Designing a minibinder against a Paraburkholderia (p)ppGpp synthase/HD superfamily hydrolase

The target is a (p)ppGpp synthase/HD superfamily hydrolase from Paraburkholderia, possibly one domain of it.

Target sequence: MSTVEGVTPDMVAAAWLHDTVEDTDVPLSLIETEFGVSIARLVHELTAVSGPNDGDRATRKALDRAHTAAASTAAHTIKAADLISNLRTVEARDPAFAKIYMAEKALLLEVLVRADAGLCCTVRSILQNYHERHAAHRI

Starting binder: SELRERIERIKRELREIMDDVRERLKRVYRRLGFSDEEIKRLLRKSKKEGKSFAPVMVLYAARKADR

Backbone model:
Amino acid sequence: MSTVEGVTPDMVAAAWLHDTVEDTDVPLSLIETEFGVSIARLVHELTAVSGPNDGDRATRKALDRAHTAAASTAAHTIKAADLISNLRTVEARDPAFAKIYMAEKALLLEVLVRADAGLCCTVRSILQNYHERHAAHRI
Amino acid sequence: SELRERIERIKRELREIMDDVRERLKRVYRRLGFSDEEIKRLLRKSKKEGKSFAPVMVLYAARKADR
């Protein structure tokens, strides 16, 4: 039983901070110094662990999903919120890539077992709507 | 309306959190040796994307339990 009231100011800060520093190579130790251990742990859990030398795209995404699977309830809930935001926009921005993106994010949703159930339902609804709209080839 | 006022209060609280994070992140960048101009450029990404509120707004809307 997860509750939406389990969303804390630290979770909000970590979600925004992670998105903000993603391309800057800021050391996690410095994040811990300036933001504290709770926020730094969340940022670490949200950060991809694979790099270019870890294989092809599918292999890298699987490594990152395994890292996410081990993450806290708070991190799973943040990831579910991130999915909702990205899934709502990807089809309009890049329709050709959206098919691959939707498939990859369906796999990610499957590991978010601790995330807020309401957010996960929303993610699942977006994925189902996409699939239904693009199943017209069964004509 | 009462619902609109609750939403506006939530948005204000969110901006306060984001402003606090931004100020503390400036200290991080200064410790890494970035100039004030470089810091402004780095932080412009998050300011520009703040209107999307993408994951942050979804998370904060979920905090109030209803949408």

All structures and outcomes here are computed, so they are plausible predictions that no measurement has confirmed.

What do S46A, V58T and L59A do to the starting binder? Predicted affinity is about the same, so the parent, meaning the best design so far, is unchanged. Ala46 meets the target's Thr20 as serine did, while positions 58 and 59 let go of target Val7, Thr77, Ala81 and Ile84. The binder shifts, and new contacts, including its Phe53 against target Ala15, may compensate.

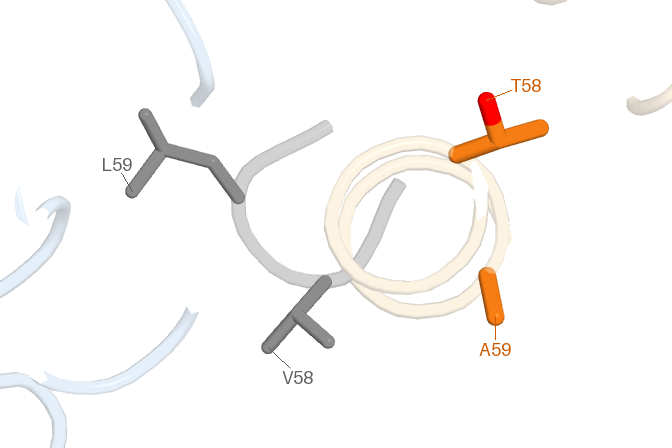
L59A and V58T, with the old binder laid onto the new pose; close-ups show old side chains gray, new ones orange and target residues blue, though none is near enough here. These views use one predicted model apiece and draw its polar contacts as dashes; the description keeps to bonds found in a majority of the models.

How does the binder fare with L14F and S52G? This step brings a large predicted gain and becomes the parent. Leu14 only grazed the target's Val12, whereas the larger phenylalanine rests against it. In a binder loop, Ser52 had no lasting partner, and Gly52 brushes target Ser85. Better hydrophobic packing or a more pliable loop could be responsible, but neither substitution is tested alone.

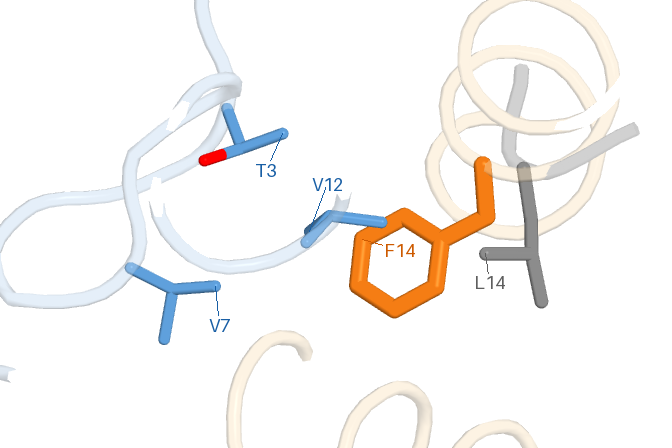
L14F beside target Thr3, Val7 and Val12.

What follows from I10Q, F53Y and A65V? They are expected to hurt and are dropped. The binder's Phe53 lay against target Ala15, Ile78 and Ala81, but Tyr53 merely skims Trp16, perhaps because its hydroxyl suits that nonpolar patch poorly. Position 65 also loses a faint contact with target Val4, and position 10 stays off the interface.

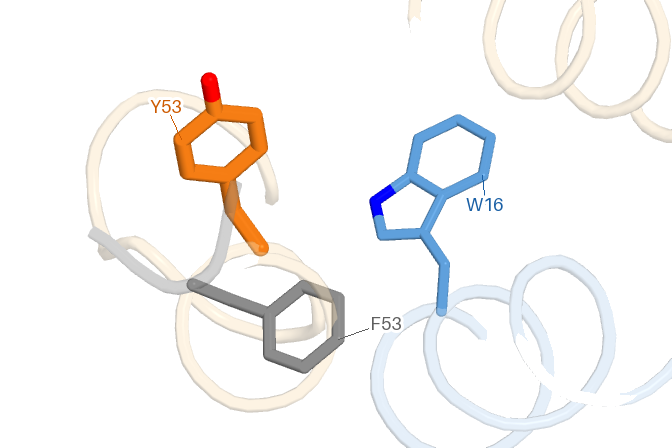
F53Y near target Trp16, with the old binder laid onto the new pose.

Do R24E, L25S and R27K help or hurt? Predicted affinity is far lower, and the parent stays. The variant cannot be placed reliably, so only the old contacts offer clues. Arg24 hydrogen-bonded to the backbone of target Glu34, Arg27 formed a salt bridge with its side chain, and Leu25 covered target Leu17, Thr20 and Val21. Glutamate may repel Glu34, and serine would leave that patch uncovered.

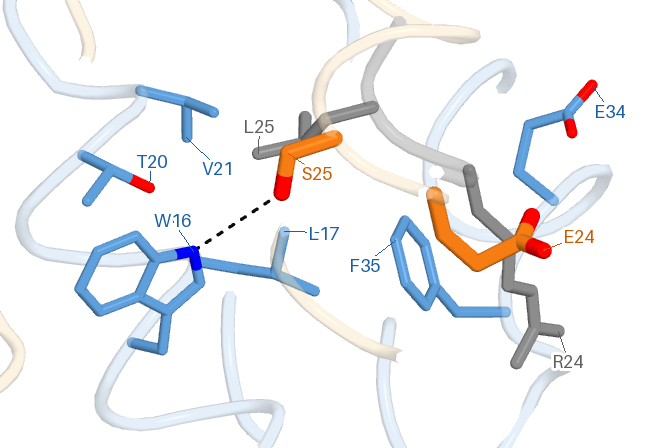
L25S and R24E with target Leu17, Thr20, Val21, Glu34 and Phe35.

What about M18I, V28I and A61Q? Together they are predicted to strengthen binding, and all are carried forward. Ile18 keeps methionine's contact with target Trp16 and adds Val12. Ile28, one carbon larger than valine, reaches target Ile31 and Phe35 as well as Leu30 and Glu34. Gln61 settles against target Val4 and Val7, which alanine hardly reached. Fuller packing probably explains the gain, though each substitution's share is unknown.

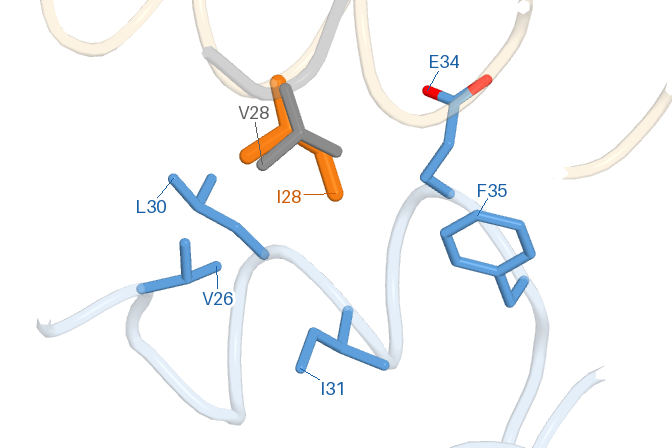
V28I among target Val26, Leu30, Ile31, Glu34 and Phe35.

How do F14Y, V21P and L25I compare with this parent? They give a large predicted loss and are discarded, with no dependable bound structure. The binder's Val21 sat against target Ala13, Trp16, Leu17 and Phe35. Proline lacks the backbone NH that a helix needs, so it probably distorts the first helix there. A hydroxyl at 14 and altered branching at 25 may also disturb hydrophobic contacts.

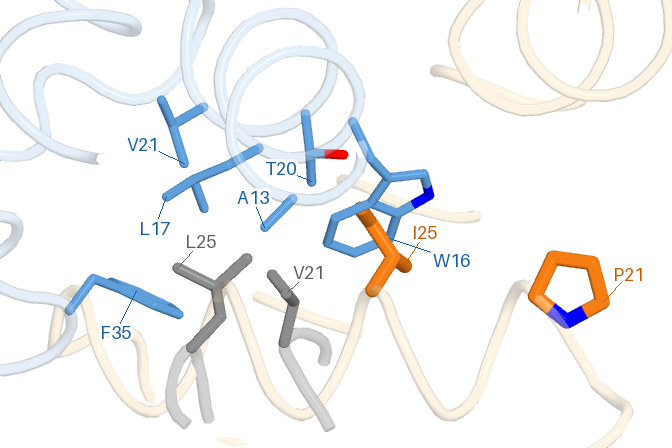
L25I and V21P laid onto the earlier pose, near target Ala13, Trp16, Leu17 and Phe35.

What is the effect of R31Y and Q61F? The pair is expected to hurt greatly and is not kept. Tyr31 leans on target Leu30, which arginine only brushed, and Phe61 retains glutamine's partners, target Val4 and Val7. Elsewhere, the binder's Phe14 and Phe53 lose target Val7, and its Ile28 loses target Ile31. The new rings may disturb nearby packing, although the contacts hardly explain so large a loss.

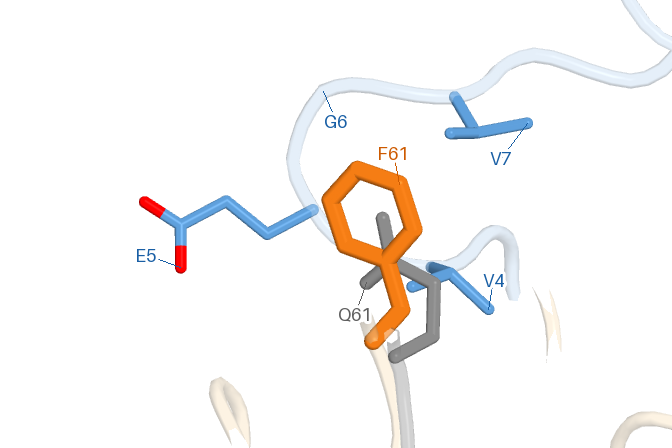
Q61F beside target Val4, Glu5, Gly6 and Val7.

Where do R24Y and G52L lead? Predicted affinity falls sharply, so the parent stands. No trustworthy placement emerges. Arg24 had engaged target Glu34 and Phe35, and the backbone of Gly52 had hydrogen-bonded to target Ser85. Tyrosine removes a positive charge beside an acidic residue, while leucine may crowd or stiffen the loop. Either could be the cause.

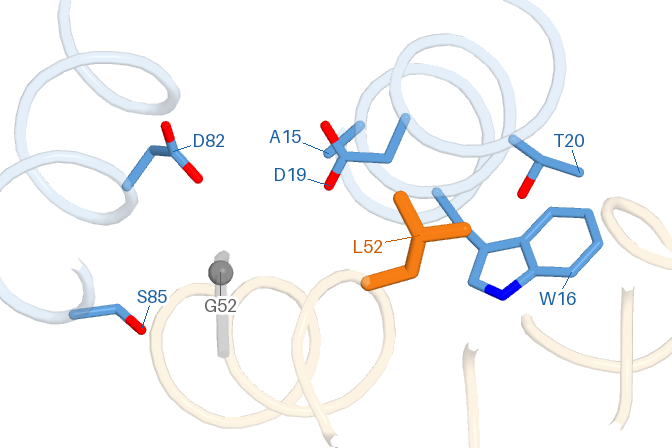
G52L laid onto the earlier pose, near target Trp16, Asp19, Asp82 and Ser85.

What happens with I17P, R27H and I28E? This step is predicted to weaken binding severely and is set aside, its docking uncertain. Proline probably disrupts the helix where Ile17 met target Pro9, Val12 and Ala13. Mostly uncharged histidine is unlikely to preserve Arg27's salt bridge to target Glu34, and Glu28 would bring a negative charge into the greasy patch beside that same glutamate.

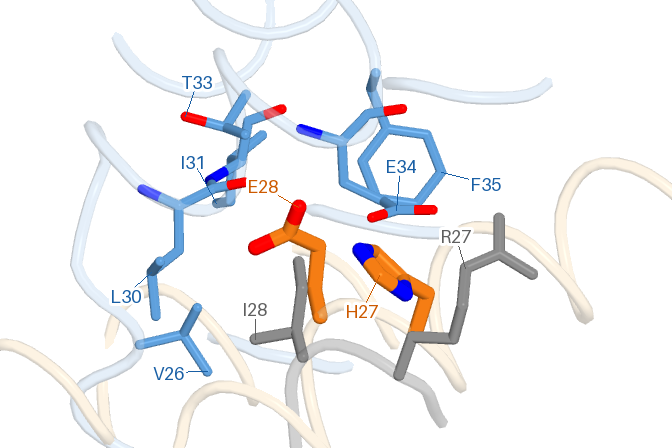
I28E and R27H laid onto the earlier pose, near target Leu30, Ile31, Glu34 and Phe35.

What does F53A do alone? Predicted affinity is higher, making this the new parent. Phe53 touched target Val7, Met11, Val12, Ala15, Ile78 and Ala81, whereas alanine just grazes Trp16. The binder shifts, however: its Lys51 forms a salt bridge with target Asp23, and target Asp19 gains a hydrogen bond from the Gly52 backbone and contact with Pro55. Removing the ring seems to allow an arrangement whose polar contacts outweigh the lost packing, including some along the binder's first helix.

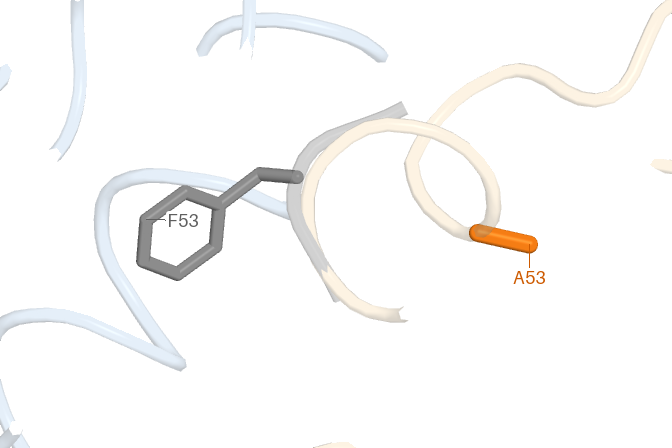
F53A, with the old binder laid onto the new pose and no target residue near enough to draw.

How does the design respond to K47D and Y60L? The result is a large predicted loss, and both are dropped. Position 47 reverses charge but has no stable target partner either way. Leu60 reaches target Val12, which tyrosine did not, while the binder's Phe14 loses Val12, its Ile17 loses target Ala13 and its Pro55 loses target Asp19. The new packing may displace more useful contacts.

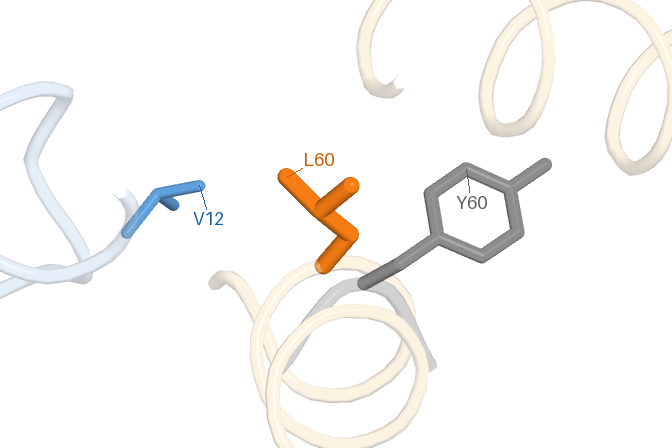
Y60L beside target Val12.

What comes of I17K, V56G and L59I? They are expected to hurt badly, leaving the parent in place, and the bound arrangement is unresolved. Lysine would put a charge on the nonpolar surface that Ile17 covered. Glycine removes the side chain that met target Val12, Ala15 and Trp16, and may loosen the binder's third helix. Isoleucine could also fit target Val7 and Ala81 differently from Leu59.

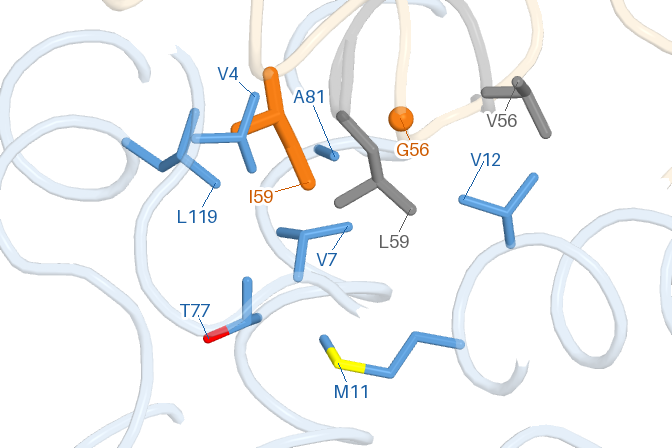
L59I and V56G with target Val7, Met11, Val12, Thr77 and Ala81.

Which way do L25M and A53L move the design? Predicted affinity is lower, and neither is retained. Met25 keeps target Leu17 but trades Trp16 and Val21 for Phe35. Leu53 reaches target Ala15, Ala81 and Asp82, yet the binder shifts and loses its links to target Asp19 and Asp23. That exchange may undo the benefit of F53A, although methionine could contribute.

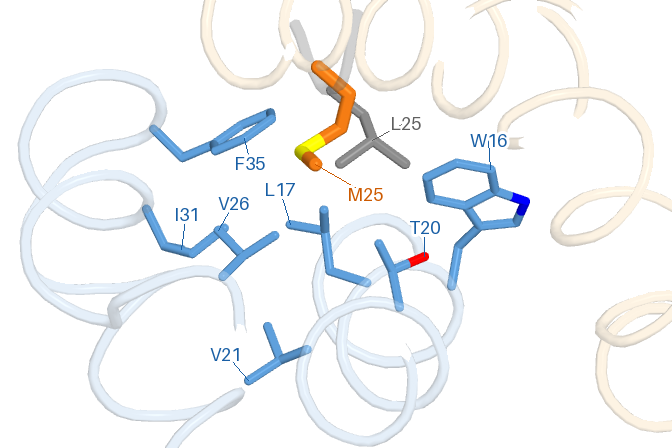
L25M among target Trp16, Leu17, Val21 and Phe35.

And A54I by itself? Predicted affinity is essentially unchanged, so the parent remains. Ala54 lightly touched target Ser85, whereas Ile54 lies against target Val12 in a shifted pose. The binder's Phe14 and Ile18 gain packing, while the Lys51 salt bridge and Gly52 hydrogen bond disappear. These changes appear to cancel.

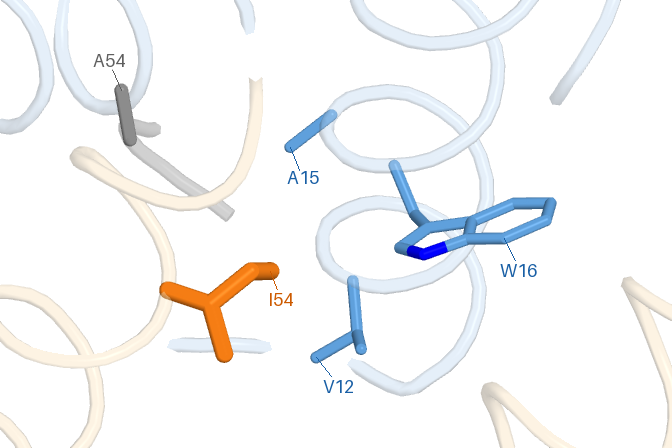
A54I near target Val12, Ala15 and Trp16, with the old binder laid onto the new pose.

What if A53L is paired with Y60L? The combination is predicted to weaken binding greatly and is rejected. Leu53 skims target Trp16 just as alanine did, position 60 has no persistent target contact, and the binder's Ile28 adds target Val26. The contacts do not explain this result.

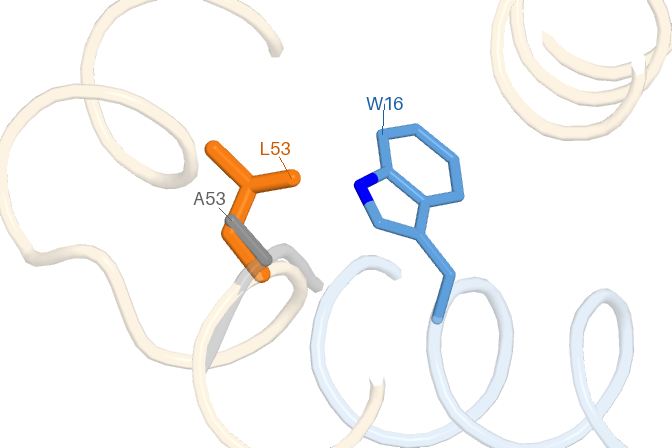
A53L beside target Trp16.

How do I17F, R24Y and S46L turn out? They bring a large predicted loss, with no reliable pose, and are not adopted. Phenylalanine may be too bulky for Ile17's place against target Pro9, Val12 and Ala13. Tyrosine may forfeit Arg24's hydrogen bond to target Glu34, and leucine adds bulk where Ser46 just reached target Thr20. Their effects cannot be separated.

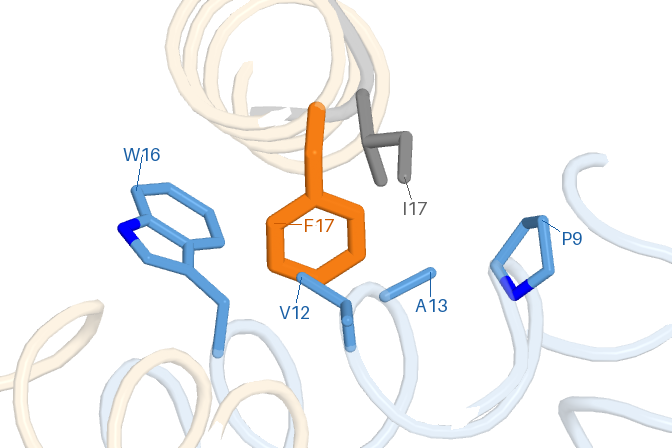
I17F laid onto the earlier pose, near target Pro9, Val12, Ala13 and Trp16.

The best design overall carries L14F, M18I, V28I, S52G, F53A and A61Q. Its predicted affinity is far higher than the starting binder's, and its interface is modelled with confidence.

Final binder: SELRERIERIKREFREIIDDVRERLKRIYRRLGFSDEEIKRLLRKSKKEGKGAAPVMVLYQARKADR

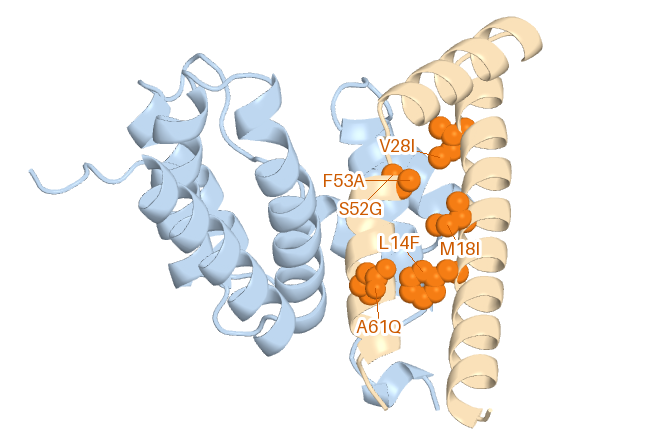
The whole final complex, with the target pale blue, the binder pale orange and side chains that differ from the start as orange spheres.

For this target, the predictions favor a hydrophobic face on the binder's first helix. Aromatic Phe14 and aliphatic Ile17, Ile18, Val21 and Leu25 cover the target around Val12, Trp16 and Leu17, while the binder's Ile28 and Leu32 extend that face toward target Leu30. Alongside, arginines at 24, 27 and 31 engage target Glu34.

They also favor small residues at binder positions 52 and 53, with positively charged Lys51 and the loop backbone meeting target Asp23 and Asp19. On the binder's third helix, nonpolar Pro55, Val56, Val58 and Leu59 complete the interface, although 58 and 59 tolerate change in the starting design.

Steps with predicted losses suggest avoiding proline in the first helix, charged or small polar residues on its hydrophobic face, replacement of Arg24 or Arg27, bulk at 53 and leucine at 60. Most of these warnings come from combined substitutions, and only the preference for alanine over phenylalanine at 53 is isolated.